# Side-chain replacements in a nanobody against archaeal SRP19

The target was the archaeal signal recognition particle 19 kDa protein (SRP19).

Target sequence: MGHGDDMVIWLANIDAARSRSEGRKLAKGVSLKGPQLKELSKAAHNIGLQSQRESEKKYPKDRANTDAPLDGRITVTKKYSKSKTLKLLADEVRRLRKEKSDQ

Starting nanobody, numbered sequentially along the chain: EVQLVESGGGVVQPGGSLRLSCVASRIDYKLPLIAWYRQTPGNQRDWLATITSDDTKNYADSVKGRFTVSRDNAKNTVYLQMNSLRPEDTALYYCRDLLNNYWGQGTLVTVSS

The two are predicted to dock like this:
């Protein structure tokens, strides 16, 4: 079956609190404050991707920092470039967050 | 400047069926990544289904098995077939182009005896 069907998305890649040298790969203004794997998984499903959560994984550049959180990652179906996938995920997470009662 | 237009809404009895259509305002605009949502008064828009350009289809648990999303590339149209309709399916239904963040104006579905 399809080889290369998966893409790895780290929380660090979409986190507005990180610099690009710290792993952010989406422009800060459209990145997410405090992204969580649960909301990325739901967003991936809602935009037509299959996903798996890997919450125990530590972002490679964080390994020397024992205080860094276990950010984790999801693996998603590869259908778009990484930058486009990150934007789609961020947009859907923002929509999901706006469903809250404090609109 | 593309607008999406939903159609096919109406009044049906419980257990009935409707097919909604989503088209773009420009005939040459492709619909590569389309999702359907619905909204009841006083509530947020709920995601229902998504269809990708390669015809991958994902559904919310609440509609899985009853609703089917599909596309007809020759007509540049995405459909939502809704079967076994229930009163709780009463809502304003929207389609959305996820790649470009275009929304339609909505089409009303009322399921009522």

All structures and binding effects were computed rather than measured, and may be mistaken.

## 1. T52F/K57T

In the binder's CDR2, T52 rested against target G48, while K57 made no lasting contact. Model output for T52F/K57T indicated improved binding, and this variant became the running best. F52 lay against target L49, K79 and Y80, whereas T57 stayed clear of the target. An aromatic ring suits such a patch of hydrocarbon surface and was the likelier contributor, although the replacements were not separated.

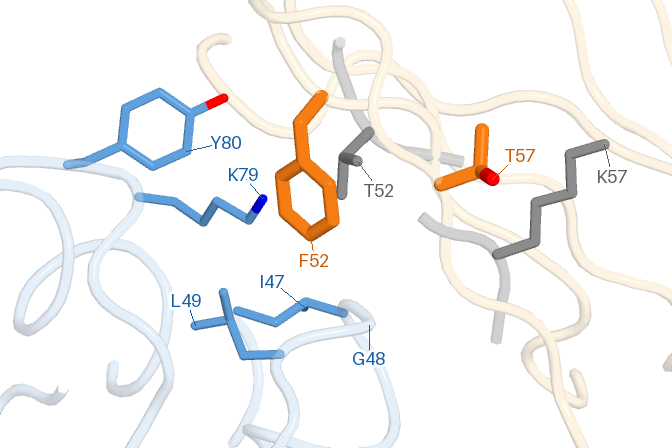
T52F/K57T beside target I47, G48, L49, K79 and Y80, with old side chains gray, new ones orange and target residues blue. Here and below, any dashes link polar atoms that lie close in one sampled model; the text follows the consensus of the predictions, so the two can differ.

## 2. T50R

Binder T50, in CDR2, hydrogen-bonded to the backbone of target I47. In the predicted standings, T50R fell far below the running best. No reliable binding arrangement emerged. A long, charged arginine probably could not fit where a small threonine had approached the target's main chain.

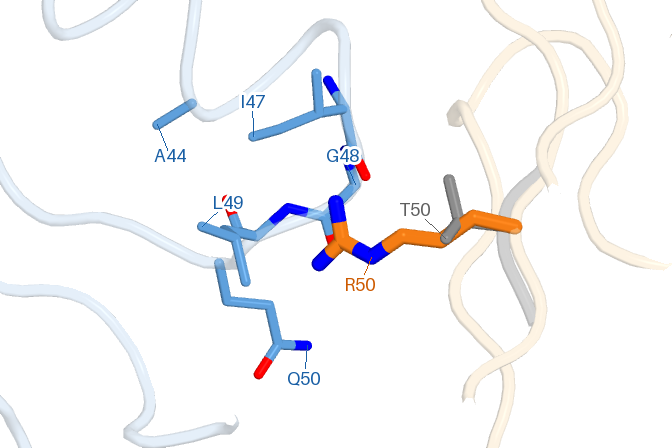
T50R near target A44, I47, G48, L49 and Q50, with the variant superimposed on the earlier design's pose.

## 3. R96Q

Binder R96, in CDR3, formed a salt bridge with target E92 while lying near the similarly charged target R95. Placed in the running best, R96Q shifted predicted binding sharply for the worse. The variant could not be positioned with confidence. Neutral glutamine cannot form the salt bridge, which may have contributed but need not explain so large a drop.

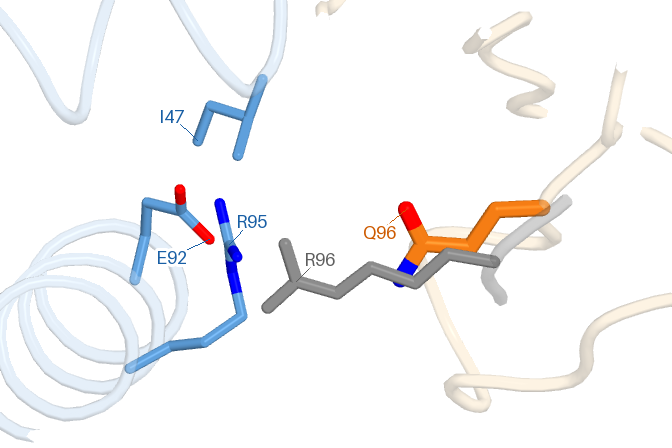
R96Q with target I47, E92 and R95.

## 4. F52N

Binder F52 touched target L49, K79 and Y80. Put simply, F52N was predicted to make the binder stick about as tightly as before, and F52 was retained. N52 lay against target G48 and K79 and hydrogen-bonded to Y80 and the G48 backbone. These polar contacts apparently compensated for the missing ring.

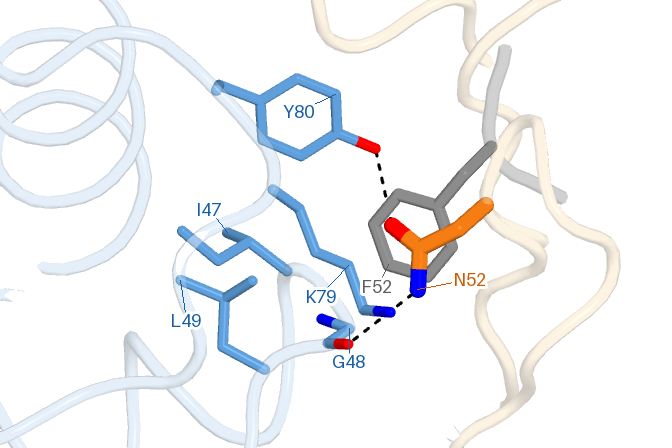
F52N with target I47, G48, L49, K79 and Y80.

## 5. R96S/L99W

In the binder's CDR3, R96 paired with target E92, and L99 only grazed target K84 and L88. Once R96S/L99W was made, the binder was expected to grip more tightly, and it became the running best. S96 had no persistent contact, but W99 settled against target Y80 and K84, and binder framework residue R45 gained salt bridges to target E92 and E99. The large indole plausibly filled space that leucine had left open, though this variant alone could not apportion the gain.

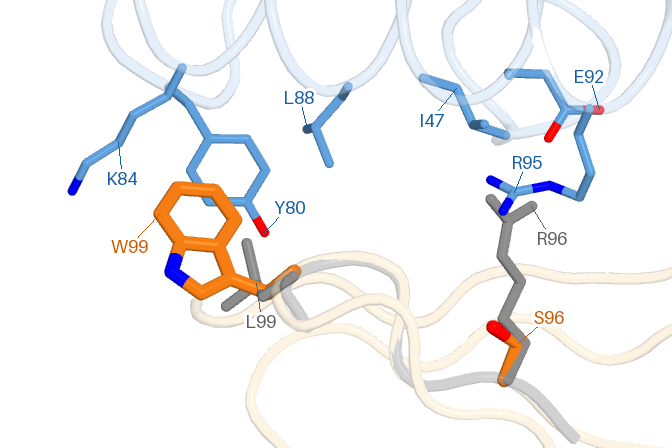
R96S/L99W with target I47, Y80, K84, L88, E92 and R95.

## 6. T50I/S53N

In the binder's CDR2, T50 bonded to the backbone of target I47, and S53 made backbone and side-chain hydrogen bonds with target Y80. With T50I/S53N, predicted affinity fell steeply. No dependable pose was found. Isoleucine lacks threonine's hydroxyl and asparagine is bulkier than serine, so either could have disrupted these close polar contacts.

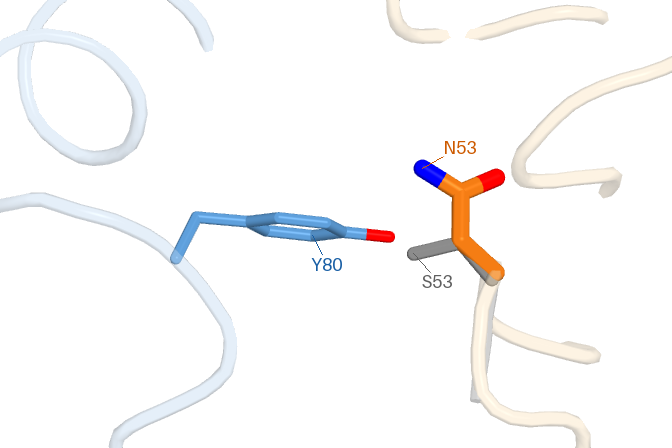
S53N near target Y80, with the variant superimposed on the earlier design's pose.

## 7. S53D/N101D

Binder S53 hydrogen-bonded to target Y80, and binder N101, in CDR3, to target R95. Model output for S53D/N101D indicated severely impaired binding. The arrangement of the complex was uncertain. Two new negative charges may have been poorly accommodated, but neither could be singled out.

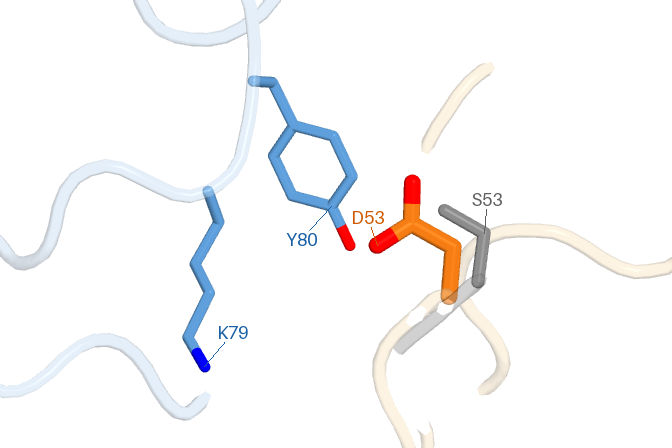
S53D with target K79 and Y80.

## 8. S96R

Binder S96 had no stable partner on the target. S96R, which restored the original residue, outperformed the running best in the prediction and took its place. R96 again paired with target E92, which binder R45 released, and the attraction apparently outweighed the proximity of target R95. The design now differed from variant 1 only by L99W, implying that tryptophan had driven the gain in variant 5.

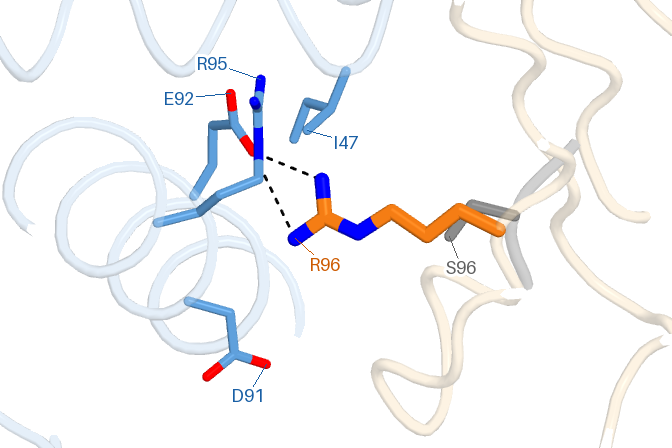
S96R with target I47, D91, E92 and R95.

## 9. K30R

Binder K30, in CDR1, made no sustained contact with the target. Introduced into the running best, K30R left predicted binding roughly where it was and was not adopted. R30 likewise found no partner, as might be expected for a charge-preserving replacement away from the interface.

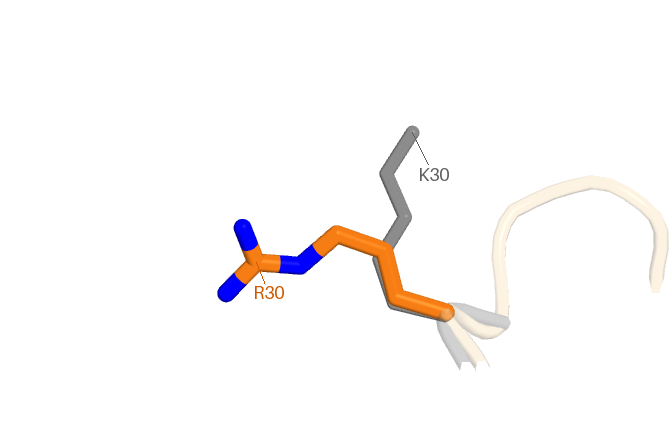
K30R, with no target residue near enough to be drawn.

## 10. F52L

The ring of binder F52 lay against target L49, K79 and Y80. In short, F52L was predicted to make the binder stick far less tightly. L52 touched only target G48 and K79, and binder L33 also lost contact with target Y80. Hydrophobicity alone therefore seemed insufficient. Phenylalanine and asparagine had both engaged Y80, by different chemistry, whereas leucine did not.

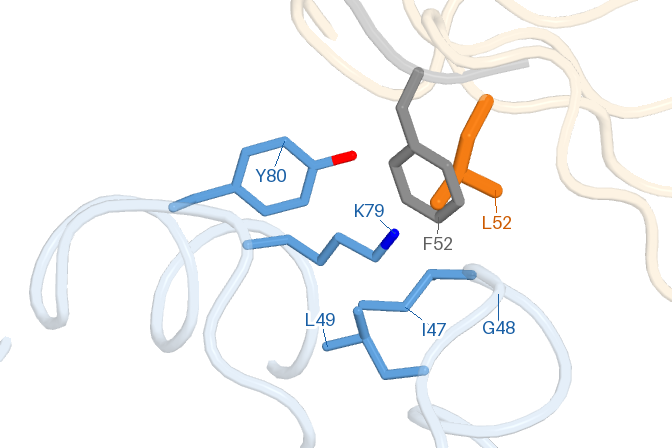
F52L with target I47, G48, L49, K79 and Y80.

## 11. T50N/N101D

Binder T50 hydrogen-bonded to the target I47 backbone, and binder N101 now rested against target D91. Once T50N/N101D was made, the modelled grip was much looser than that of the running best. No trustworthy pose resulted. Asparagine may have been unable to reproduce threonine's geometry, or aspartate may have been repelled by D91.

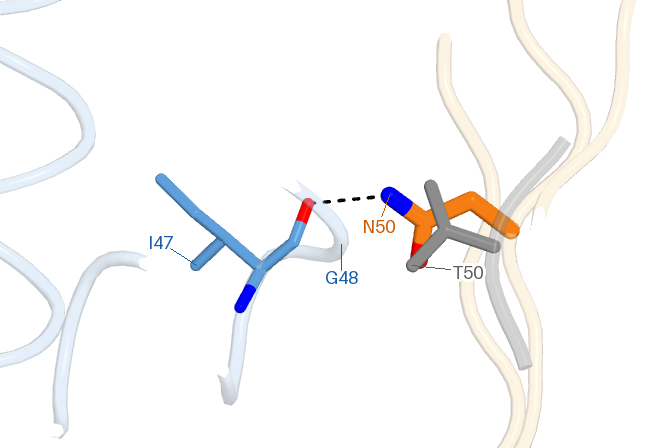
T50N with target I47 and G48.

## 12. W99T

Binder W99 lay against target Y80 and K84 and made a backbone hydrogen bond to K84. Through W99T, the binder's computed affinity fell. T99 merely brushed target K84, K87 and L88, and binder Q44 and R45 each lost a contact with target E99. Like the original leucine, threonine was probably too small to reach Y80.

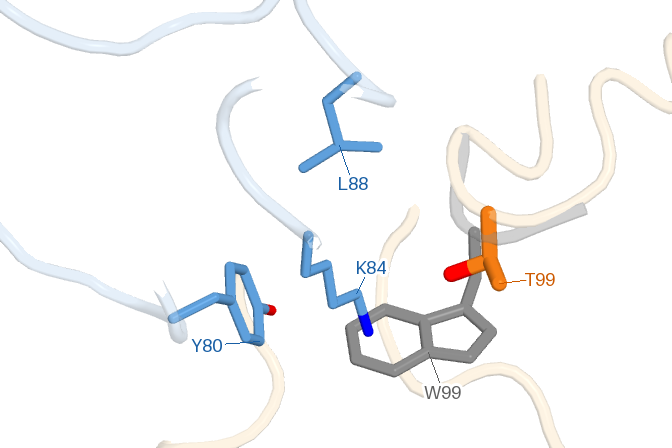
W99T with target Y80, K84 and L88.

## 13. F52T/N101D

Binder F52 contacted target L49, K79 and Y80, and binder N101 contacted target D91. Model output for F52T/N101D pointed to greatly weakened binding. T52 touched target G48 and K79 but missed Y80, as leucine had, and D101 kept no regular contact. Either loss could have accounted for the decline.

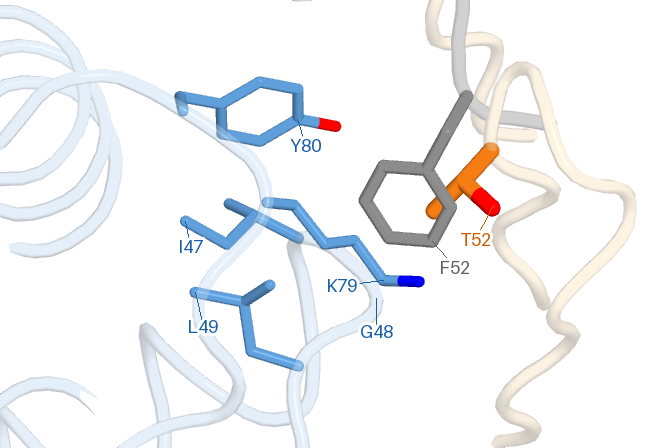
F52T with target I47, G48, L49, K79 and Y80.

## 14. S53D/W99I

Binder S53 hydrogen-bonded to target Y80, while binder W99 covered target Y80 and K84. S53D/W99I was predicted to underperform the running best. D53 exchanged the hydrogen bonds for simple contact with Y80 and a salt bridge to K84, while I99 made only glancing contact with target K84 and L88. The result resembled W99T, so losing the indole might have sufficed, and the effect of D53 remained unresolved.

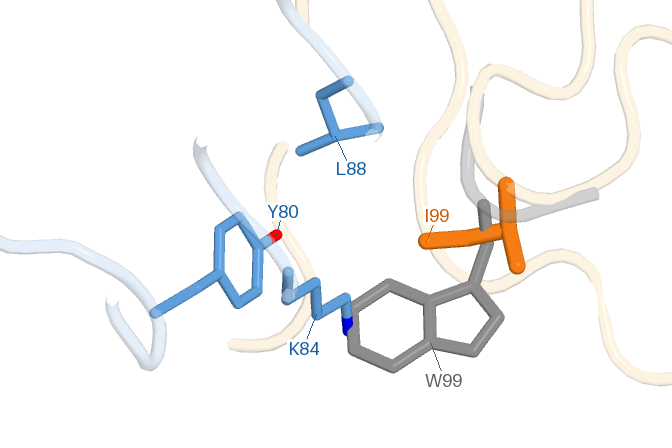
W99I with target Y80, K84 and L88.

## 15. D54E/L98K

Binder D54, in CDR2, formed a salt bridge with target K79, and binder L98, in CDR3, sat against target I47. In the running best, D54E/L98K shifted predicted binding very unfavorably. The binder adopted a different pose, in which E54 still paired with K79 but K98 paired with target D5 and D6. A charged lysine is a poor partner for isoleucine and may have driven the rearrangement, although it was not tested alone.

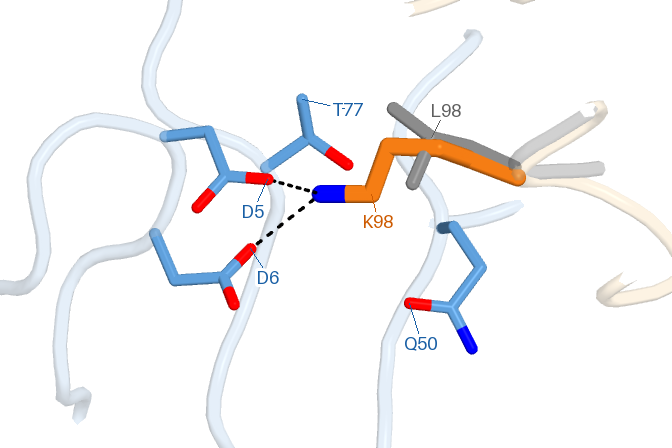
L98K with target D5, D6, Q50 and T77, with the old binder superimposed on the new pose.

## 16. S53L/N101Y

Binder S53 bonded to target Y80 through both backbone and side chain, and binder N101 touched target D91. Simply put, S53L/N101Y was expected to make the binder stick much less tightly. L53 lay against Y80 and kept only the backbone bond, while Y101 hydrogen-bonded to target K87 and D91. Binder R45 lost its salt bridge and backbone bond to target E99. The bulkier residues may have displaced that part of the interface, but the contacts did not clearly explain the size of the loss.

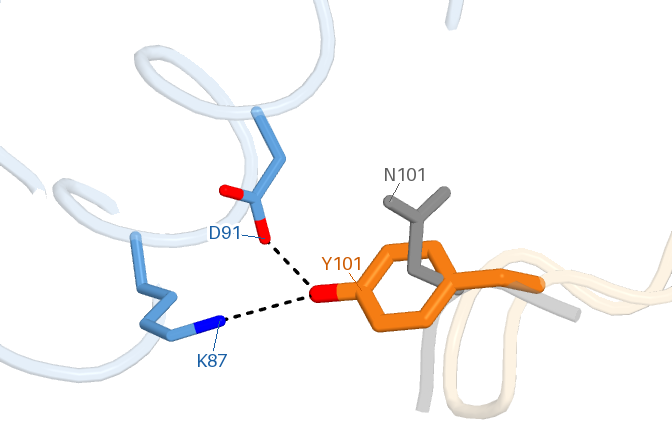
N101Y with target K87 and D91.

## 17. N101D

Binder N101 rested against target D91. With N101D as the only replacement, predicted affinity dropped sharply. D101 made no consistent contact, and binder W99 lost its backbone bond to target K84 while gaining contact with target L88. Because the two side chains are nearly equal in size, repulsion from D91 was the likely cause. N101D might thus have been enough to explain variants 11 and 13, and perhaps variant 7.

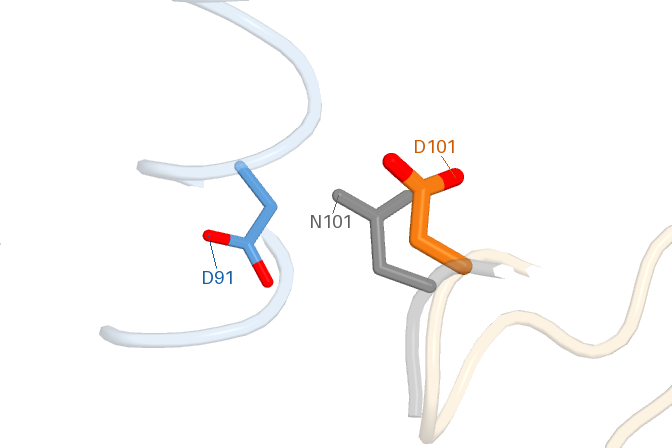
N101D with target D91.

## The final design

The best design overall was variant 8, carrying T52F/K57T/L99W. It had a confidently modelled interface and was predicted to bind far better than the starting nanobody.

Final sequence: EVQLVESGGGVVQPGGSLRLSCVASRIDYKLPLIAWYRQTPGNQRDWLATIFSDDTTNYADSVKGRFTVSRDNAKNTVYLQMNSLRPEDTALYYCRDLWNNYWGQGTLVTVSS

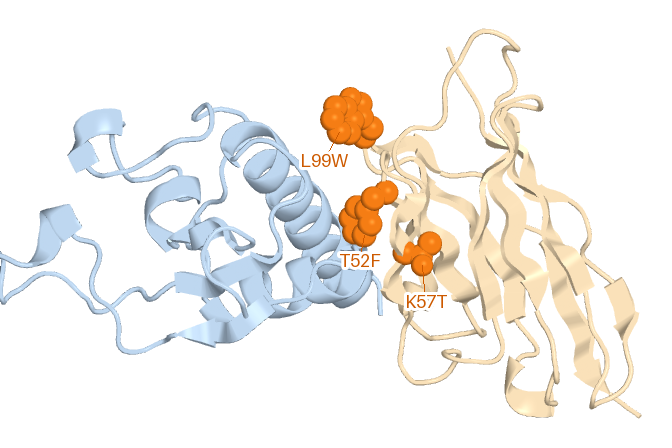
The final complex, with the target pale blue, the binder pale orange and the side chains differing from the start as orange spheres.

## What the predictions favored

The predictions favored a binder that engaged target Y80 from several positions. Binder position 52 was served by phenylalanine or, about equally, by hydrogen-bonding asparagine. Position 99 favored a large tryptophan spanning target Y80 and K84. Binder S53 added hydrogen bonds to Y80, although its replacements were never tested alone.

Around target I47, the preferred design kept a small, hydroxyl-bearing T50 and a hydrophobic L98, with framework W47 lying along target residues 45 to 48. Complementary charges completed the interface: binder D54 with target K79, binder R45 with target E99, and binder R96 with target E92. Arginine at 96 was preferred to both serine and glutamine, and neutral asparagine suited position 101 beside target D91.

The predictions argued against arginine at binder position 50, leucine at 52, smaller side chains at 99 and a negative charge at 101. Paired replacements also cast doubt on other residues at 50, bulk at 53 or 101, and lysine at 98. New salt bridges or hydrogen bonds did not by themselves improve predicted binding when established contacts were lost.